The target is HypA from a Poribacteria bacterium, a maturation factor that helps deliver nickel to hydrogenases. The site runs along its C-terminal strand, past its N-terminal helix and onto a largely hydrophobic patch. A 79-residue minibinder meets this surface with two strands and two of its helices. All structures and binding changes here come from computation, not experiment.

Target sequence: MHELSVAQEIARTVLRIASEKGAKGITRIEVEVGKLTFLGIDQLRFWLEACLEGTIGAGSKLVFREIDPVVRCRTCGYEGGIKEVEVDPALHLMLPSLECPTCGSTDVEIVSGRDCLIRRVELSI

Starting binder: GKIVTVDVYKNIGEENDKVIDLIIEVVEVLKDPKDKEKIKKVIDKAKDLIKEAKDSGDPNLVRFFQKILEVLEKIEAEN

The predicted pose of the binder on its target:
Amino acid sequence: MHELSVAQEIARTVLRIASEKGAKGITRIEVEVGKLTFLGIDQLRFWLEACLEGTIGAGSKLVFREIDPVVRCRTCGYEGGIKEVEVDPALHLMLPSLECPTCGSTDVEIVSGRDCLIRRVELSI
Amino acid sequence: GKIVTVDVYKNIGEENDKVIDLIIEVVEVLKDPKDKEKIKKVIDKAKDLIKEAKDSGDPNLVRFFQKILEVLEKIEAEN
């Protein structure tokens, strides 16, 4: 269950930081969520709120920002975004086309958009 | 009380290489829908990932993989 385990790791990390700073509360947590993590933002928010319940992080404002994928083509040197492909309109299924939009090569490195990142926390000291 | 901002910049969670690999393979099937061996292998991989996601209690991944499986089975049936 990756939303729950991600939420648990976020909570553990921000509470450790708060403890190290001698904080009395956590008022805001900012998280960047790469689209290629396929994390459900609503589920992640739900679990993170649950994980913070009964801690100094309870009631913290949770801010999630989705990050679009960026690739680097090893074949032609393109670096930038990717296209989405509508795989089946009846299923409303869009997939990232993990190929170079310039040359069509699938030999690409994913530079960003595949990670979940704690960007910043605000503490009440 | 004072409010202090701490920049963290910490990556959370494991890499999702299996999901990304599946997406790459699905796109390859879409580009060559006549490659029946490839379609069968990707269908089997999707079924395995559905089982793993169910076992780990991950309903968003189950739903996502099930949509992919449905598309792959349509392509297989059309060929």

Each design makes swaps in the running best, initially the starting binder. Residues belong to the binder unless marked as the target's.

What does Y9E + I12F + I20M + V27N do? Y9 hydrogen-bonds to target R119, I12 nestles among target V6, E9, I10 and I118, I20 meets target I110 and R114, and V27 touches target S97.

Prediction: The modelled interface deteriorates. E9 forms a salt bridge with target R119, and M20 and N27 find new partners, but F12 loses target V6. The ring may be too bulky there, though four simultaneous swaps obscure the cause.

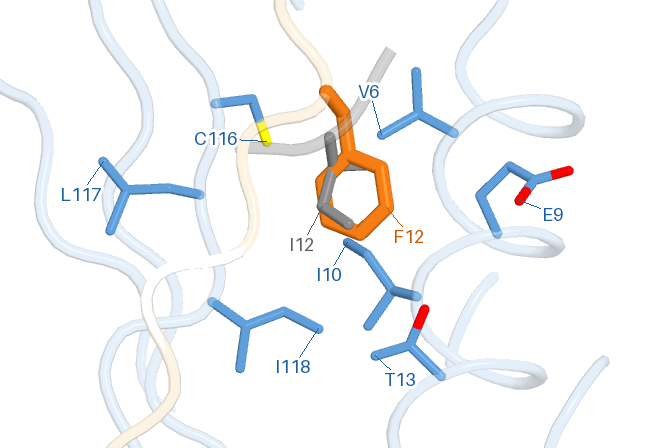
I12F beside target E9, I10 and I118, with the old side chain gray, the new one orange and target residues blue. Each close-up shows one of several predicted models, with close polar atoms joined by dashes; some don't hold up in repeat predictions, and the text doesn't count them.

How does V8A + I20K fare? V8, between the strands, sits against target I17, I118, R120 and V121, while I20 in the first helix rests on target I110 and R114.

Prediction: The pair is predicted to diminish binding. A8 keeps only target I118, nearby backbone hydrogen bonds disappear, and K20 trades target R114 for L98. Lost hydrophobic packing and charge repulsion could both contribute.

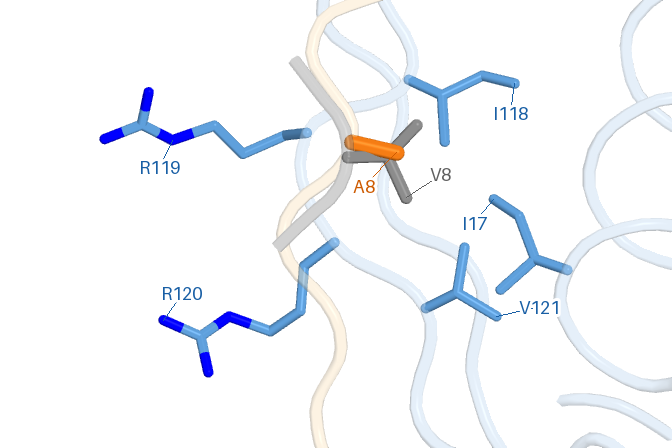
V8A among target I17, I118 and V121.

What about I3K + N11P, one swap in each strand? I3 touches target S124, and N11 touches target D115.

Prediction: The modelled interface holds about level, and neither swap is kept. K3 meets target E122 and P11 meets target L117, perhaps exchanging contacts of similar worth.

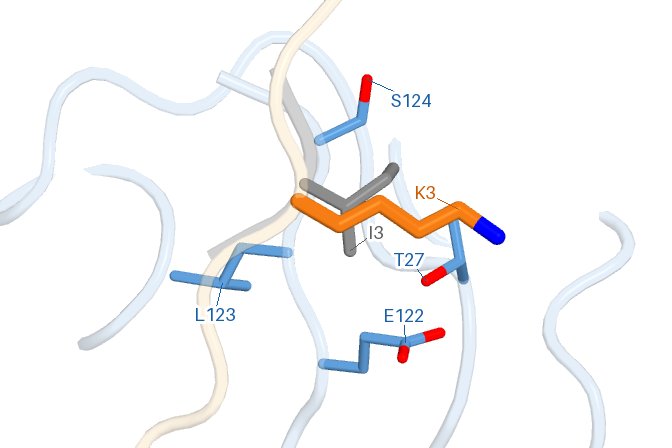
I3K near target E122 and S124.

Does G1M + S56N matter? The terminal G1 grazes target I125, and S56 in the second helix scarcely reaches target M1.

Prediction: Computed binding is essentially unchanged, so the start stays. The methionine lies against target S124, while N56 finds no lasting partner. Both positions seem peripheral.

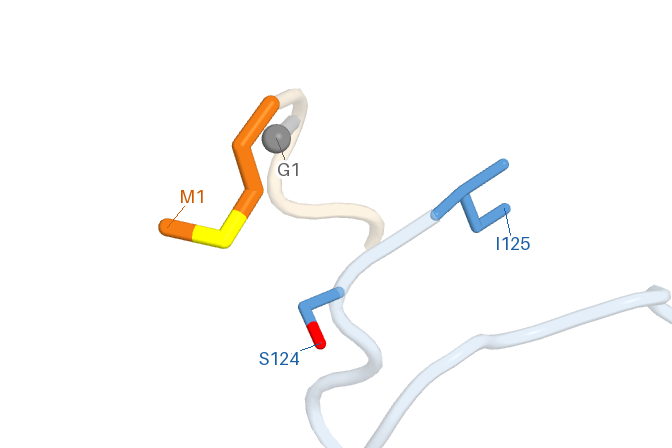
G1M beside target S124 and I125.

What follows from I20D + I23L + G57A + K67R? I20 contacts target I110 and R114, and I23 contacts target F38, L95 and P96. G57 and K67 only skim the surface.

Prediction: This design is predicted to diminish binding sharply, and it cannot be placed reliably on the target. Burying aspartate's charge in a hydrophobic seam is a plausible cause, but there are no contacts to confirm it.

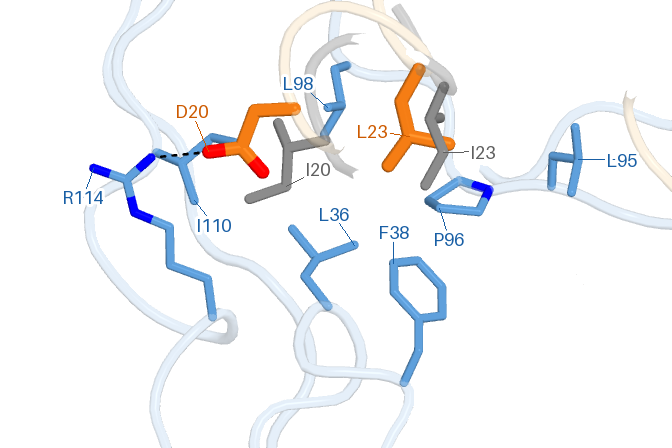
I23L and I20D with target F38, L95, I110 and R114.

Where does I3L + Y9F + D58A + V71L lead? I3 touches target S124, Y9 bonds to target R119, the loop residue D58 bonds to target H2 near the acidic target E3, and V71 meets target V87 and D88.

Prediction: Expected binding stays about the same, and the swaps are dropped. L3 and L71 add target E122 and L93 respectively, while F9 and A58 give up side-chain hydrogen bonds. Gains and losses may cancel.

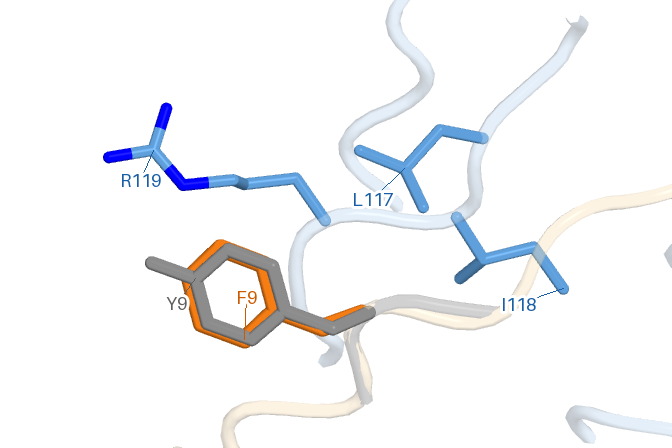
Y9F next to target I118 and R119.

What happens with V6P + F64Y? V6 pairs its backbone with target V121 and touches target L123. F64, in the third helix, lies on target F38, L93 and L95.

Prediction: The modelled interface improves greatly, making this the running best. Y64 keeps target F38 and L93 and adds a hydrogen bond to the backbone of target M94. P6, lacking a backbone NH, settles against target I17, I118 and V121 as the binder shifts and its first strand loses its original pairing. The tyrosine hydroxyl, the new placement or both could explain the gain.

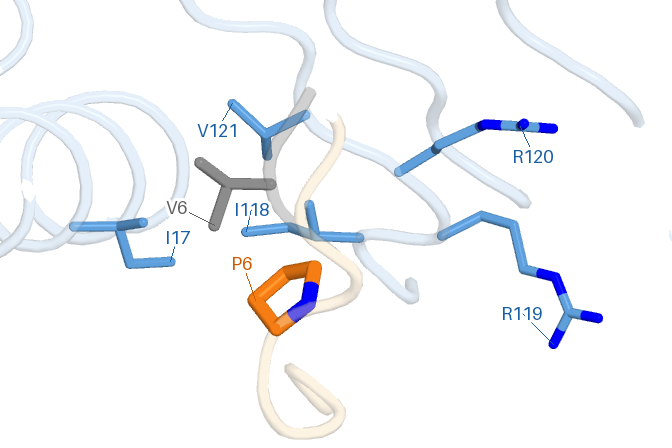
V6P near target I17, I118 and V121, with the old binder laid onto the new pose.

How do the rings of V4F + V27H fit? V4 now pairs with the backbone of target V121, and V27 touches target S97 and E99.

Prediction: They are predicted to diminish binding. F4 reaches target K21 and H27 bonds to the backbone of target P96, but neighbouring E28 loses target T106. Extra bulk may disturb how the first helix sits.

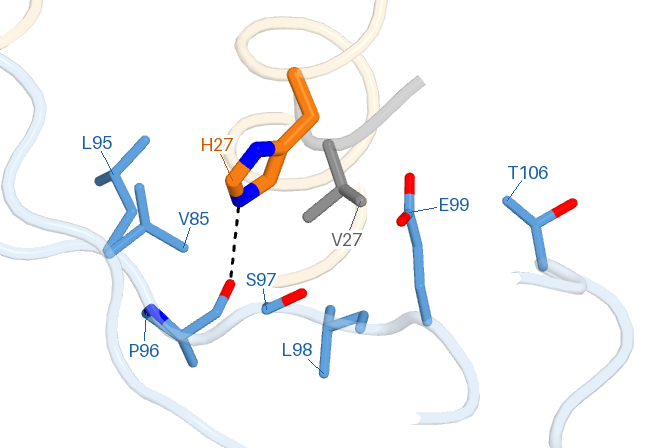
V27H among target L95, P96, S97 and E99.

What comes of Y9M + V27S? In this pose Y9 leans on target E9, I10 and I118, and V27 on target S97 and E99.

Prediction: The modelled interface deteriorates. Both replacements make only glancing contact, which suggests that lost packing is the cost.

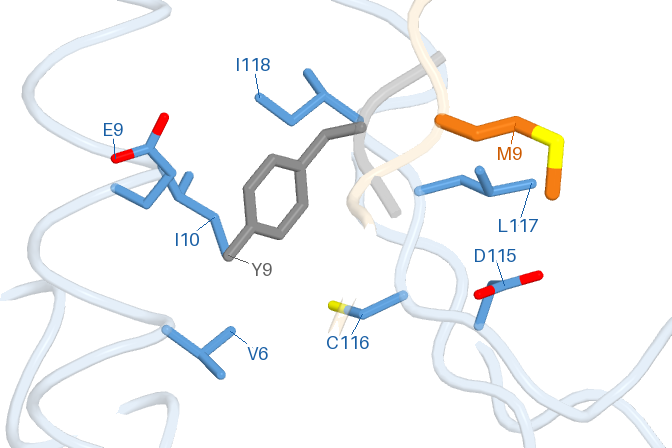
Y9M near target E9, I10 and I118.

And P6V + L61P? P6 sits against target I17, I118 and V121, while L61 in the third helix covers target F38.

Prediction: Together they are predicted to diminish binding. The binder shifts and regains its original strand pairing, but P61 leaves target F38 for target M1. Proline may also distort the helix, although this design does not separate the swaps.

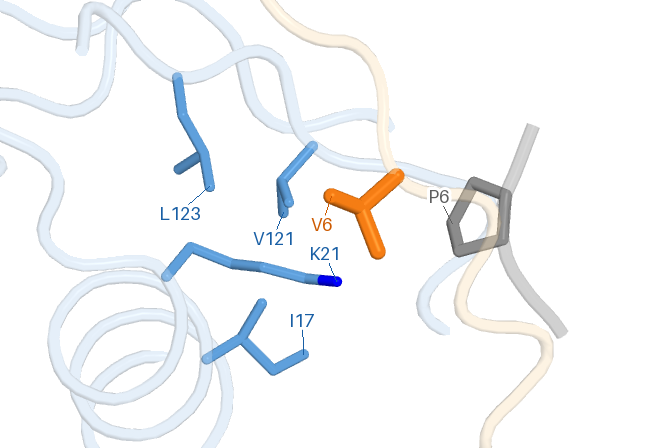
P6V near target V121 and L123, with the old binder superimposed on the new pose.

What is the effect of L30F + K74Q? L30 in the first helix touches target V87, and K74 in the third forms a salt bridge with target D88.

Prediction: Here the modelled interface deteriorates. F30 adds target L95, but Q74 hardly reaches target D88. The lost charge pair may outweigh the added packing.

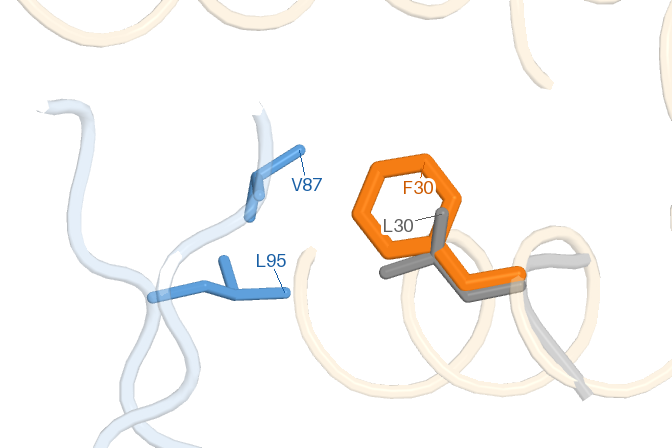
L30F beside target V87 and L95.

How does P6V + N11E + G13A + P59E compare? P6 contacts target I17, I118 and V121, and N11 contacts target H2 and V6. G13 and P59 have no stable partners.

Prediction: The combination is predicted to boost binding and becomes the running best. V6 pairs with target V121, and the first strand again lines up with target L123 and I125. E11 lies near the like-charged target D115, A13 just brushes it, and E59 has no steady contact. Since P6V also restored pairing alongside L61P, the accompanying swaps evidently matter, though their contacts here explain little.

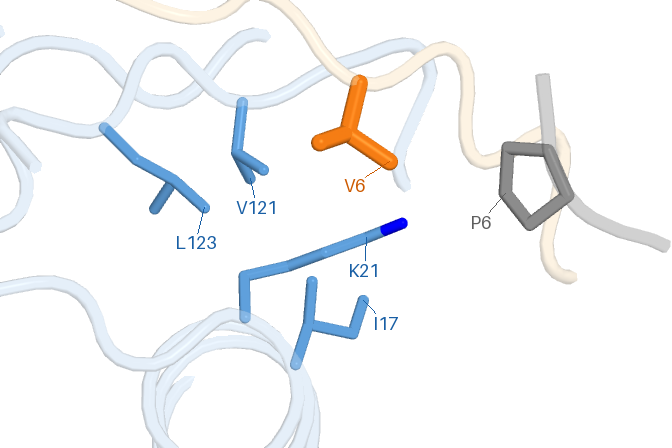
P6V by target I17, V121 and L123, with the old binder overlaid on the new pose.

Does K2F + D17Q change anything? K2 pairs with the backbone of target I125, and D17 in the first helix forms a salt bridge with target R114.

Prediction: Modelled binding hardly moves, and the running best stands. F2 preserves the backbone bond and Q17 hydrogen-bonds to target R114, so the essentials probably survive.

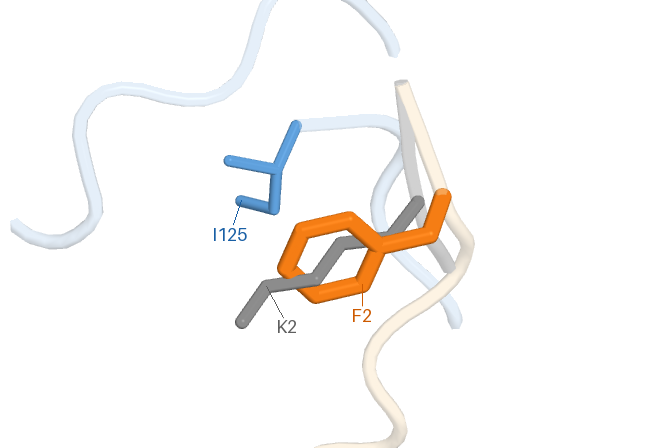
K2F beside target I125.

What would you expect from Y9F + D17N + G57A + I68V? Y9 again bonds to target R119, D17 pairs with target R114, G57 grazes target H2, and I68 touches target L93.

Prediction: These swaps are predicted to diminish binding. F9 loses its side-chain hydrogen bond and N17 reduces a salt bridge to a hydrogen bond, while A57 stays marginal and V68 retains target L93. Small losses may add up.

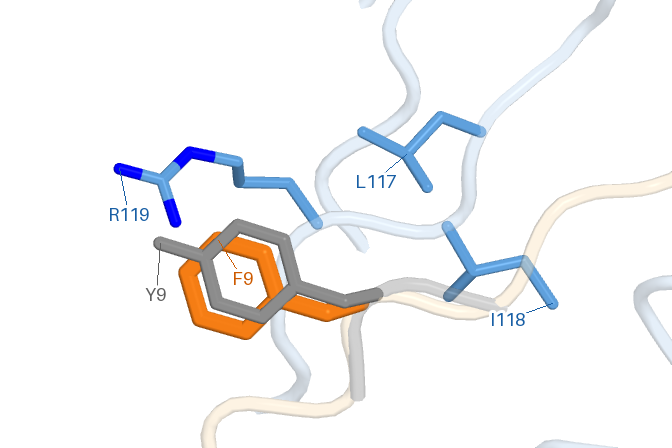
Y9F against target L117, I118 and R119.

What do the smaller side chains of Y9N + I12V bring to the second strand? Y9 both lies against and bonds to target R119, and I12 contacts target E9, I10 and I118.

Prediction: The modelled interface improves, and both swaps join the running best. N9 keeps the hydrogen bonds, while V12 keeps its neighbours and adds packing against target C116. A compact, branched residue may seat the strand better, but neither swap is tested alone.

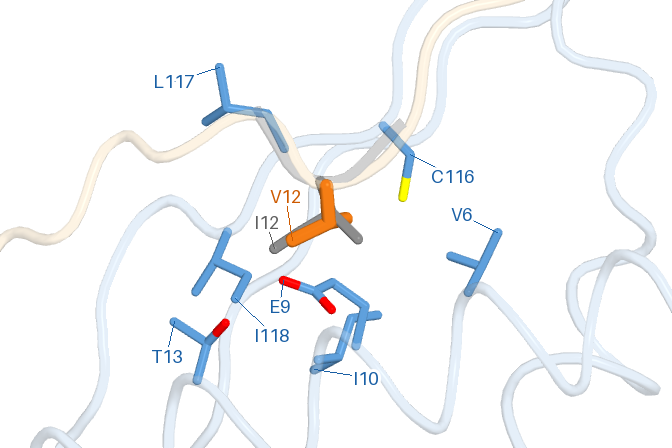
I12V among target E9, I10, C116 and I118.

How about K31I + L61S? K31 in the first helix forms a salt bridge with target E99 and bonds to the backbone of target G104. L61 covers target F38.

Prediction: The modelled interface deteriorates severely. I31 can make neither polar interaction, and S61 loses steady contact. Removing a charged anchor and a hydrophobic one together probably explains the size of the drop.

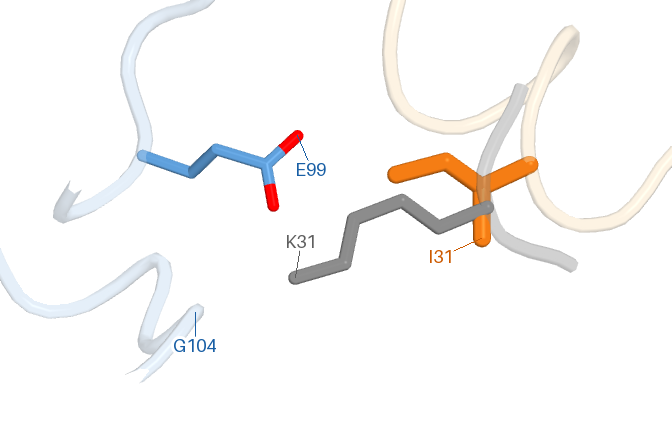
K31I near target E99 and G104.

What results from D58E + E70Y? D58 rests on target H2, and E70 in the third helix only brushes target L91.

Prediction: The two are predicted to diminish binding. E58 retains target H2 and Y70 engages target L91, yet E14 loses target R114 and D115. The cost may therefore arise away from the swaps.

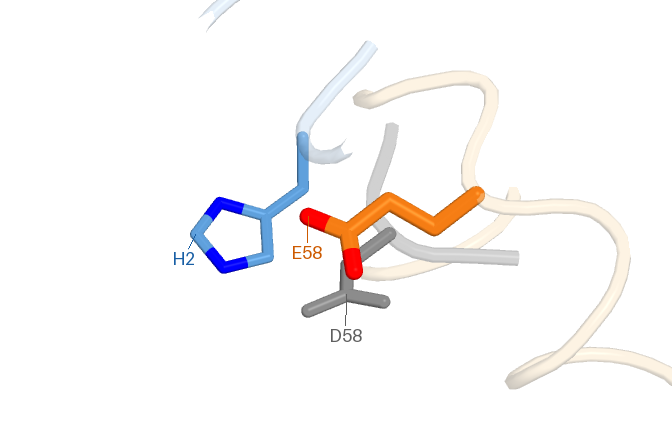
D58E beside target H2.

The overall best design carries Y9N + N11E + I12V + G13A + P59E + F64Y, with position 6 back to valine. Its interface is confidently modelled, and it is predicted to bind far better than the start.

Final binder: GKIVTVDVNKEVAEENDKVIDLIIEVVEVLKDPKDKEKIKKVIDKAKDLIKEAKDSGDENLVRYFQKILEVLEKIEAEN

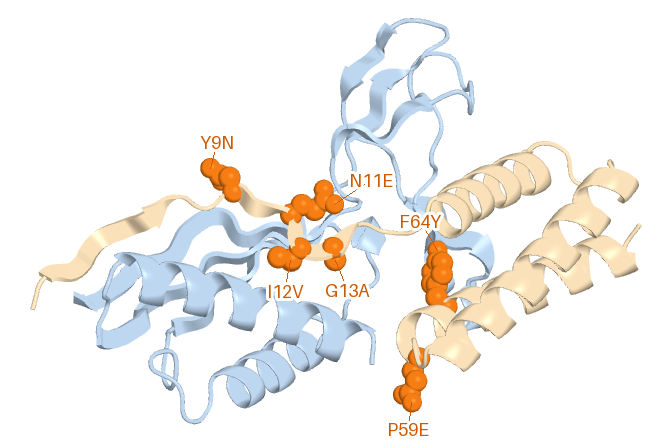
The final complex, with the target pale blue, the binder pale orange and side chains that differ from the start as orange spheres.

The predictions favor a binder whose strands pair with the target backbone from C116 to I125. Along those strands they favor valine at 6, a hydrophobic residue larger than alanine at 8, a hydrogen-bonding partner for target R119 at 9, and a compact, branched side chain at 12. On the helices they favor nonpolar residues at 20, 23 and 61, facing target I110 and F38, and tyrosine at 64, which combines packing with a bond to target M94. Around that core, D17, K31 and K74 complement target R114, E99 and D88.

Because swaps come in groups, these preferences are inferences. The predictions argue against charge at 20, rings at 4 or 12, polar replacements for V27, proline or serine at 61, and giving up the lysine salt bridges.